Researcher: This site mixes greasy helical surface with charged side chains and exposed backbone, so a binder must cover hydrophobic groups without stranding polar ones. The target is a sigma-70 family RNA polymerase sigma factor from an Actinomycetes bacterium.

Target sequence: MRSSLHDEFLQETLPCLDLVYNLARRMVRDPHAVEDLVQETYTRAFEAWTSHRRPRNVESWMATICLNLTRSWLRKASTHRELPTDEIVGGTSGATAESEALQRLGSDAVHAALRELSEEQRAAITLMDLNGFTAKETARITGAPRNTVLSRVHRGRKRLASLLEKKVTIDDET

Starting 63-residue minibinder: MNFKEFLEFLKENPNYESFRKAFEEVQEFLEKMDEKDDDLTEEERKERREFAVVYFLLIELLS

Co-folded model of the target and the binder:
Amino acid sequence: MRSSLHDEFLQETLPCLDLVYNLARRMVRDPHAVEDLVQETYTRAFEAWTSHRRPRNVESWMATICLNLTRSWLRKASTHRELPTDEIVGGTSGATAESEALQRLGSDAVHAALRELSEEQRAAITLMDLNGFTAKETARITGAPRNTVLSRVHRGRKRLASLLEKKVTIDDET
Amino acid sequence: MNFKEFLEFLKENPNYESFRKAFEEVQEFLEKMDEKDDDLTEEERKERREFAVVYFLLIELLS
Repeated sequence: MRSSLHDEFLQETLPCLDLVYNLARRMVRDPHAVEDLVQETYTRAFEAWTSHRRPRNVESWMATICLNLTRSWLRKASTHRELPTDEIVGGTSGATAESEALQRLGSDAVHAALRELSEEQRAAITLMDLNGFTAKETARITGAPRNTVLSRVHRGRKRLASLLEKKVTIDDET
Repeated sequence: MNFKEFLEFLKENPNYESFRKAFEEVQEFLEKMDEKDDDLTEEERKERREFAVVYFLLIELLS
């Protein structure tokens, strides 16, 4: 393995570490599986990098590798018996209201809400709403048509909103 | 209304009708941004992420 190639790879891909981690942890509950998926994402990315397949957009490319590995893992796991996910430990000093809100995106409530969605809806929301990819980028990452991606994210958001309406209605009747 | 102002509104009006209205406004904004692929500016990408955070904050507050 060439040393300067390894250094170039890390310089280009390490800025994506938070993206890869957050994608995996929003799709998979088991924290050990999340760590394994992140590690495997970087291993597969480096293998592709050494074969001179340099991506034009490193973030989408890394997200594609991670999502493919995550989907493969989910197919094998298929039991739906998941451990609660440990939250992102927020130790930020000087936090603003926005910063505090972002830290809470890792809470049990957010994870539970995302579990009410199909895997496809959850992936679309995680990529678009939580990681900021466009519908076009998300279509490339997921391998789905853009209109399908839009349908997934729009239905996913509506599903989340309906969970809140249902909760309020049930509480009022009690 | 900017993100900071919106967040302050939600904190001072913690009732279901205000949260439901906020959900609708954020959802409409996000749907508008979804139509912009390569046309999204960096400012629009940042604002979109901020409003998406509000969307999930509303889920937490109402859960």

Modeller: Every structure and outcome here is a computed prediction, untested by experiment. Each round is compared with the parent, the best design so far. Swapped residues belong to the binder, and the partners they touch belong to the target.

Researcher: The first round is L7→I, D34→Y and F56→Y. L7 has no steady partner, D34 bonds with R146, H154 and R157, and F56 sits among hydrophobic residues including V110, I125 and L160. Is this a worse binder?

Modeller: Yes, it is predicted to bind worse. No reliable placement emerges, so the new contacts and the culprit are unknown.

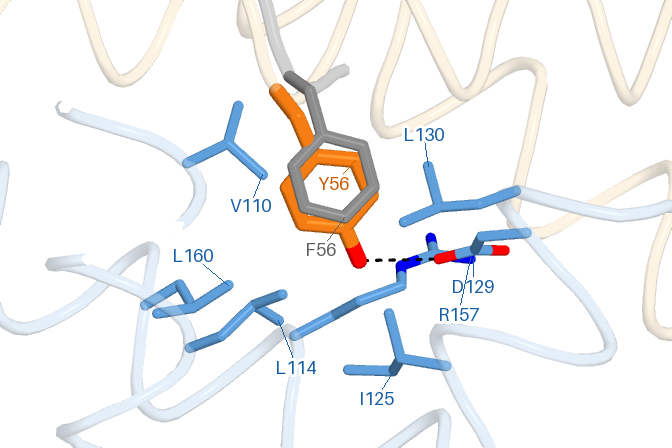
F56→Y near V110, I125 and L160, with the old side chain gray, the new one orange and target residues blue. The close-ups each come from a single predicted structure, whose polar contacts are dashed; the description keeps to bonds found in a majority of the models.

Researcher: Next, V53→K and E60→D in helix 3. V53 grazes L102 and L105, and E60 rests against A109. Is binding better, or not?

Modeller: Better, the prediction says, and both carry forward. K53 only brushes L130, while D60 hydrogen-bonds to S107. The shorter acid may suit that hydroxyl, though neither swap is tested alone.

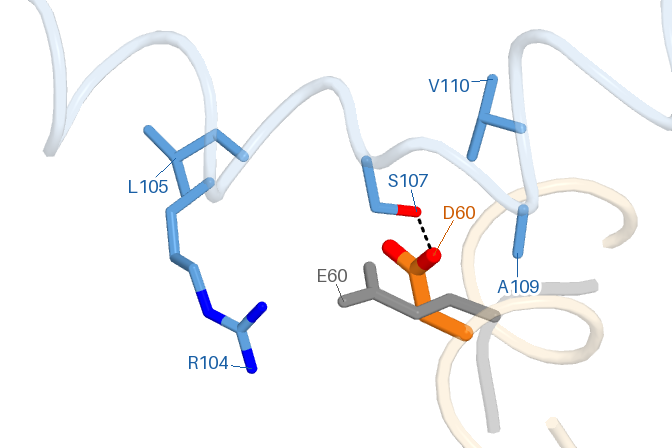
E60→D near S107 and A109.

Researcher: Q27 skims H154, R157 and K158. Loop residue D37 bonds to the A135 and K136 backbone and pairs with R146, while A52 touches D129. How do Q27→E, D37→E and A52→K change affinity?

Modeller: They probably lower it greatly. The binder has no dependable modelled position, so contacts cannot explain the loss.

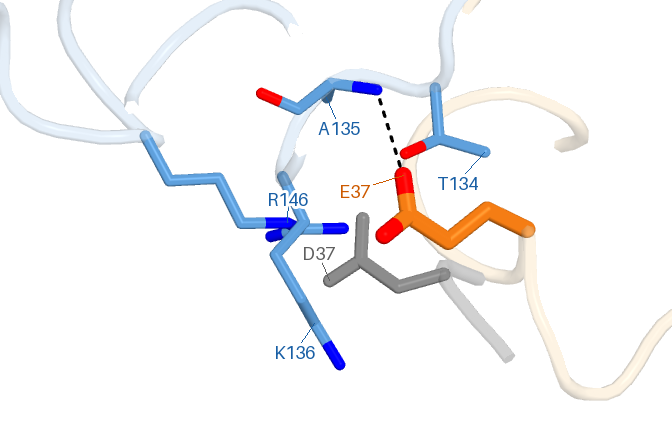
D37→E near A135, K136 and R146.

Researcher: F23 lies against A161 and L164, and Y55 against those plus R157 and L160. Up, down or flat after F23→L and Y55→F?

Modeller: Up, as predicted, giving a new parent. L23 keeps A161, and F55 keeps R157 and L160. A smaller neighbour and a ring without a hydroxyl may together fit this largely nonpolar face better.

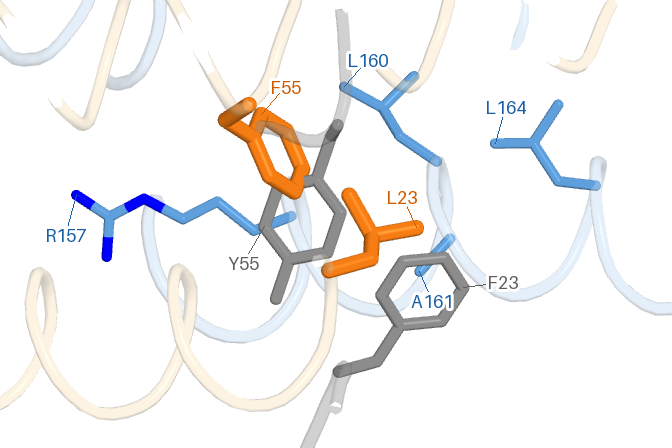
F23→L and Y55→F beside R157, L160, A161 and L164.

Researcher: R45 just reaches T134, and L57 has no lasting contact. Is the binder worse after R45→K and L57→F?

Modeller: No, predicted binding is about the same, so the parent stays. Neither replacement engages the target steadily, which probably explains it.

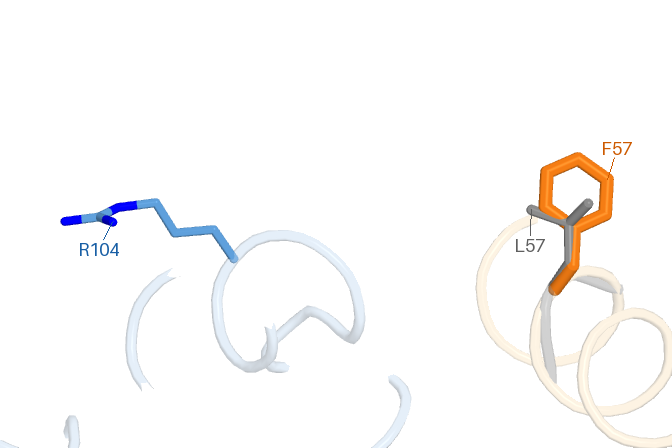
L57→F near R104.

Researcher: Now D37→E, A52→K and L62→I. D37 grips the backbone and R146, A52 meets D129, and L62 meets L164. Better, or not?

Modeller: Not. It is modelled as worse. E37 keeps those bonds, I62 keeps L164, and K52 forms a salt bridge with D129. However, the binder's R48 loses its hydrogen bonds to the G132 and F133 backbone, perhaps displaced by the lysine.

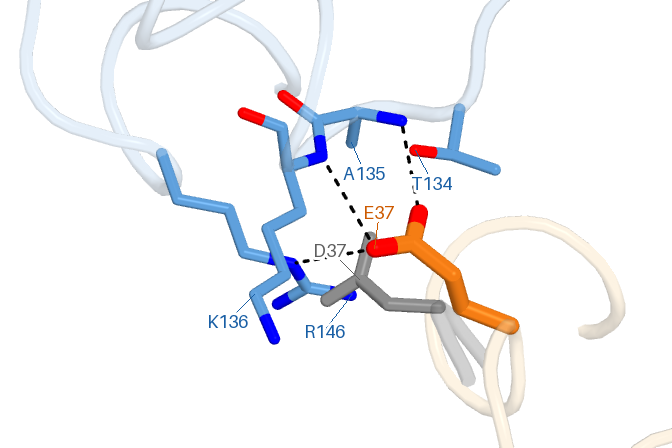
D37→E beside T134, A135, K136 and R146.

Researcher: How does affinity change with just A52→K and L62→I, from the same contacts with D129 and L164?

Modeller: It probably falls, so the loss does not require E37. I62 adds K167, K52 bonds to the M128 backbone, and the binder's R48 again loses its bonds. Lysine may crowd this spot.

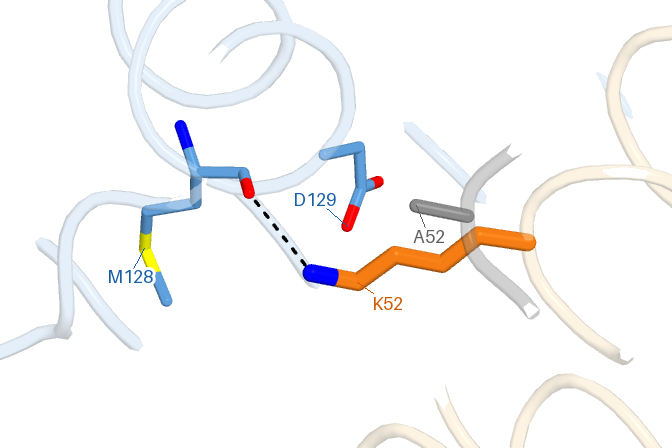
A52→K beside M128 and D129.

Researcher: Y16 touches V168, R48 bonds to the G132 and F133 backbone, and L62 touches L164. Up, down or flat after Y16→K, R48→Y and L62→I?

Modeller: Up in the prediction, and all three join the parent. K16 grazes T169, Y48 grazes M128 and R157, and I62 rests on K167. Elsewhere, the binder's F19 gains L164 and V168, and its E35 pairs with R146, so the benefit may be indirect. R48's bonds prove dispensable here, and K52 looks the likelier earlier liability.

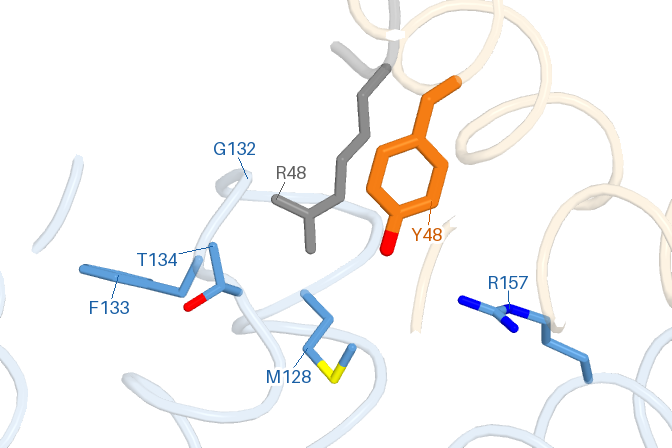
R48→Y near M128, G132, F133 and R157.

Researcher: L30 leans on R157, and F56 nestles among V110, L114, I125, L130 and L160. Is the binder worse after L30→I and F56→L?

Modeller: Yes, its predicted binding is far worse. I30 retains R157, but L56 reaches only D129 and L130. Leucine seems too small to fill the pocket.

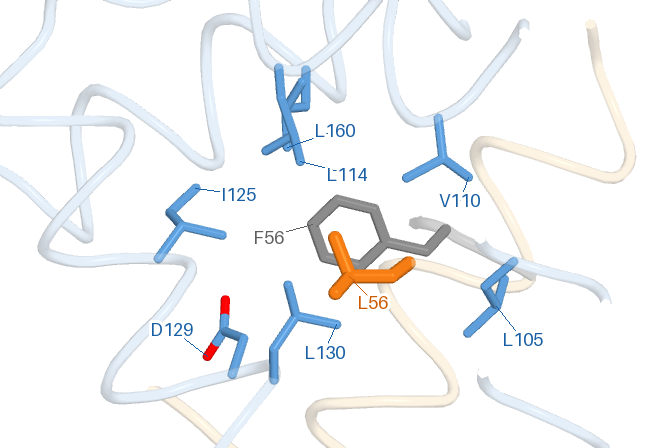
F56→L among V110, L114, I125, L130 and L160.

Researcher: Take Q27→E and D37→E. Q27 brushes R157, K158 and A161, while D37 holds the backbone and R146. Better, or not?

Modeller: Not. It is expected to be far worse. E27 gains a salt bridge to K158, and E37 keeps R146 but loses the backbone bonds. Extra length may spoil that fit, but E37 kept those bonds in an earlier round, and both large losses with it also include E27.

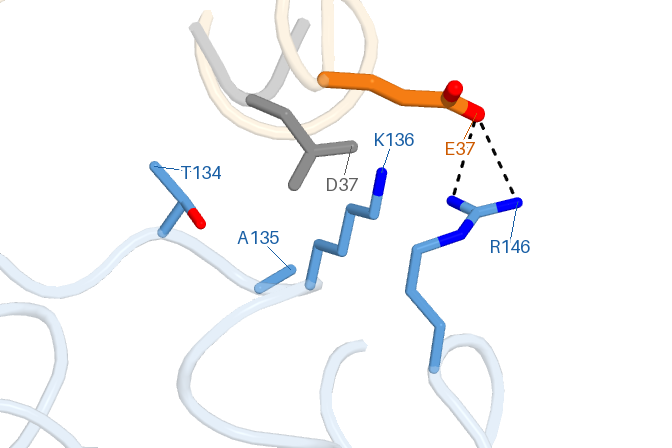
D37→E near A135, K136 and R146.

Researcher: K16 grazes T169, E31 touches H154, and D34 bonds with R146, H154 and R157. How do K16→N, E31→A and D34→V change affinity?

Modeller: They probably lower it sharply. No trustworthy complex emerges. Removing two acids facing a basic patch is a plausible cause, though unproven.

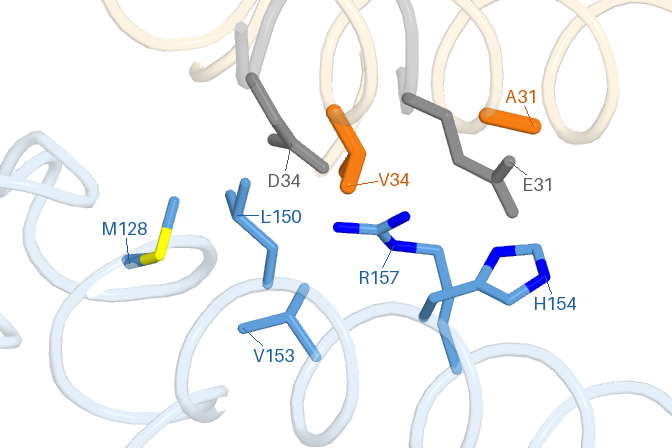
D34→V and E31→A near L150, H154 and R157.

Researcher: In helix 2, F19 covers L164 and V168, and L23 covers A161 and L164. Up, down or flat after F19→Y and L23→M?

Modeller: Down, by prediction. M23 keeps both partners, but Y19 loses L164, and the binder's F55 loses A161 and L164. The pair may unsettle a shared hydrophobic cluster.

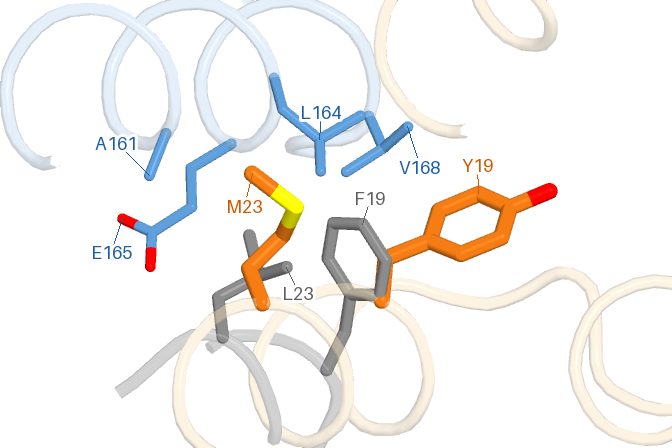
F19→Y and L23→M beside A161, L164 and V168.

Researcher: R20 lies along E165, and D34 touches M128 and L150 besides making its polar bonds. Is the binder worse after R20→W and D34→L?

Modeller: Yes, far worse in the model. W20 keeps E165, while L34 touches L150 and V153 without the polar bonds. The binder's E31 picks up H154 and R157 bonds, apparently without compensating. Every tested replacement for D34 lacks its carboxylate, which probably matters.

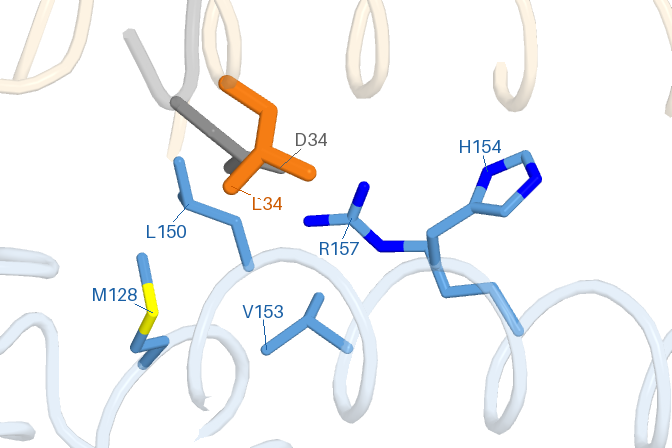
D34→L near L150, V153, H154 and R157.

Researcher: K16 skims T169, E31 touches H154, and I62 touches K167. Is binding better after K16→R, E31→D and I62→T, or not?

Modeller: Not better; it is predicted to be about unchanged, and the parent stays. R16 bonds to T169 and the E165 backbone, and D31 to H154 and R157. But T62 makes only glancing contact and the binder's D34 loses its H154 bond, so gains and losses may cancel.

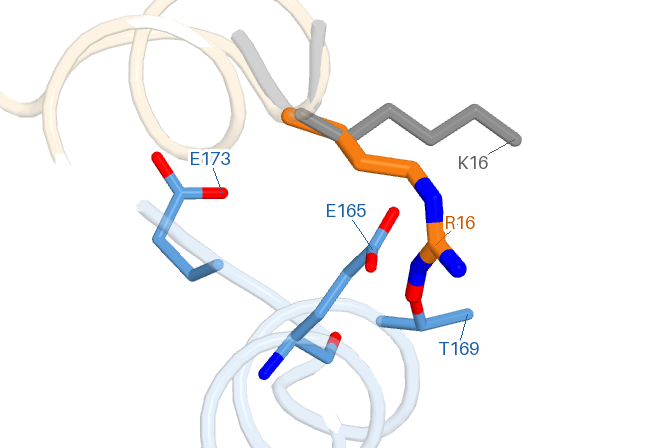
K16→R near E165 and T169.

Researcher: E35 has a salt bridge and a backbone hydrogen bond with R146, and F56 occupies its pocket. How do E35→Q and F56→Y change affinity?

Modeller: They probably lower it. Q35 keeps only the backbone bond. Y56 hydrogen-bonds to D129 but gives up V110 and L114. Either the lost charge or the shifted ring could be responsible.

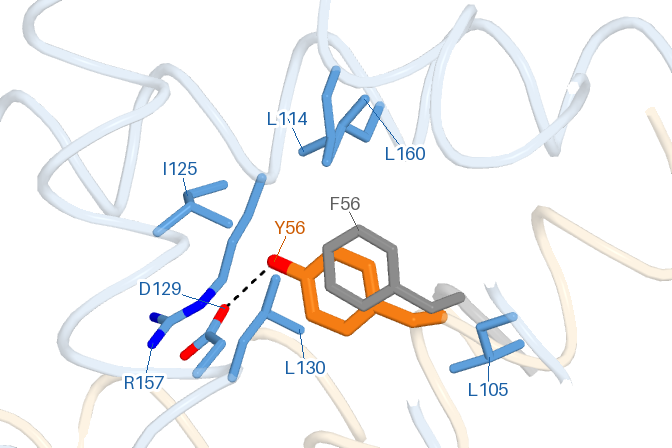
F56→Y near L114, I125, D129 and L130.

Researcher: F56 spans the pocket from V110 to L160, and D60 bonds to S107. Up, down or flat after F56→L and D60→S?

Modeller: Down, and the predicted drop is large. S60 loses the bond, and L56 again reaches only D129 and L130. The same retreat with a different accompanying swap suggests the ring is important.

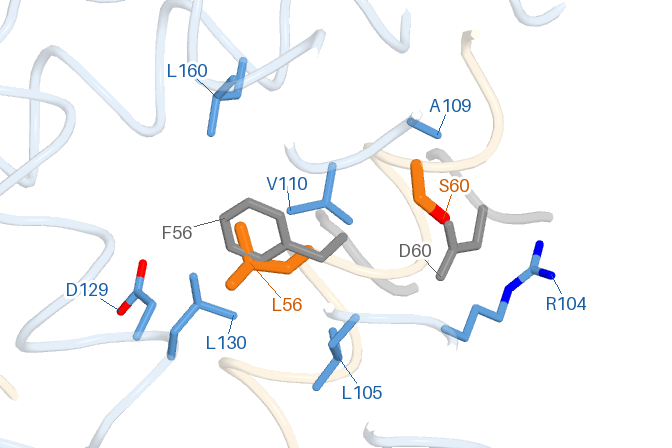
F56→L and D60→S near A109, V110, D129 and L130.

Researcher: R45 has no steady partner, and I62 sits against K167. Is the binder worse after R45→Q and I62→L?

Modeller: Yes, it is computed to bind worse. Q45 stays unengaged, while L62 turns to L164 and V168, both of which the binder's F19 loses. Leucine may compete with that ring for space.

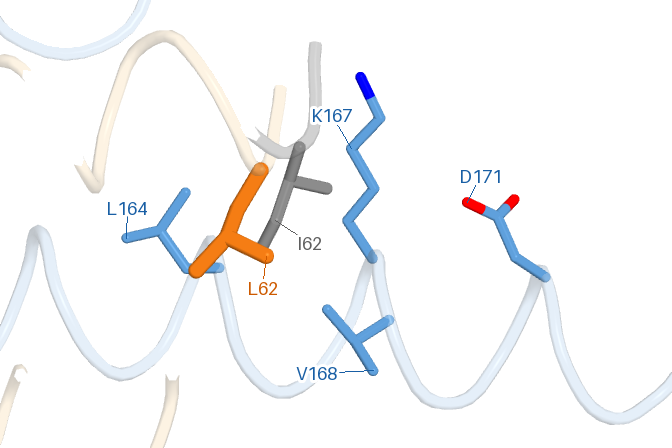
I62→L beside L164, K167 and V168.

Researcher: Q27 lightly meets R157, K158 and A161, and E35 pairs with R146. Is binding better after Q27→L and E35→W, or not?

Modeller: Not. The prediction is worse. L27 lies against R157 and K158. W35 covers R146 and L150 and keeps the backbone bond, but cannot form the salt bridge. Nonpolar bulk may be a poor trade on this basic surface.

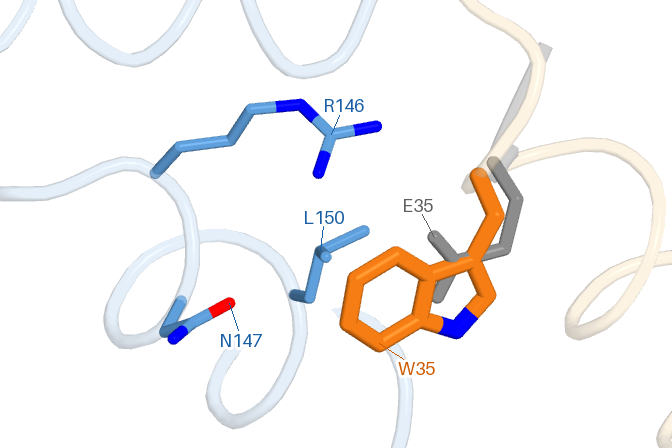
E35→W beside R146 and L150.

Researcher: Which design is best overall?

Modeller: The one carrying Y16→K, F23→L, R48→Y, V53→K, Y55→F, E60→D and L62→I. Its modelled interface is confident, and it is predicted to bind far better than the start.

Final sequence: MNFKEFLEFLKENPNKESFRKALEEVQEFLEKMDEKDDDLTEEERKEYREFAKVFFLLIDLIS

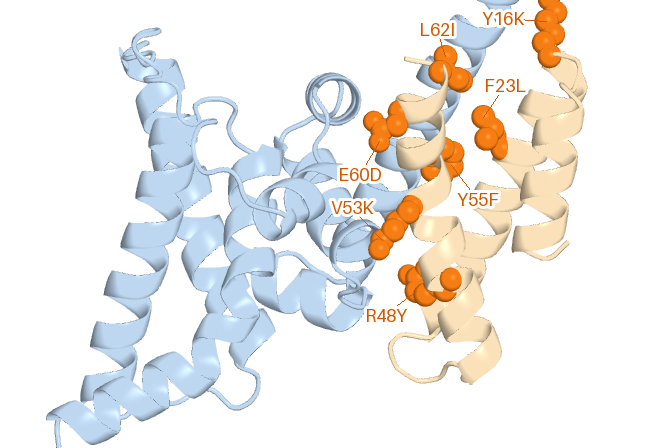
The final complex, with the target pale blue, the binder pale orange and the changed side chains as orange spheres.

Researcher: What does this target want from a binder?

Modeller: The predictions favor a hydrophobic core with acidic anchors, although swaps always come in groups, so individual roles are inferred. The binder's F56 fills the pocket of V110, L114, I125, L130 and L160. Its F19, L23, F55 and I59 cover the target's face around L164, with I62 alongside at K167.

On the polar side, they favor the binder's D34 against H154 and R157, E35 against R146, D37 against R146 and the A135 and K136 backbone, and D60 against S107. They disfavor shrinking or hydroxylating F56, replacing D34 or E35 with uncharged residues, and putting lysine at binder position 52 or glutamate at 27. A new salt bridge does not by itself signal better predicted binding.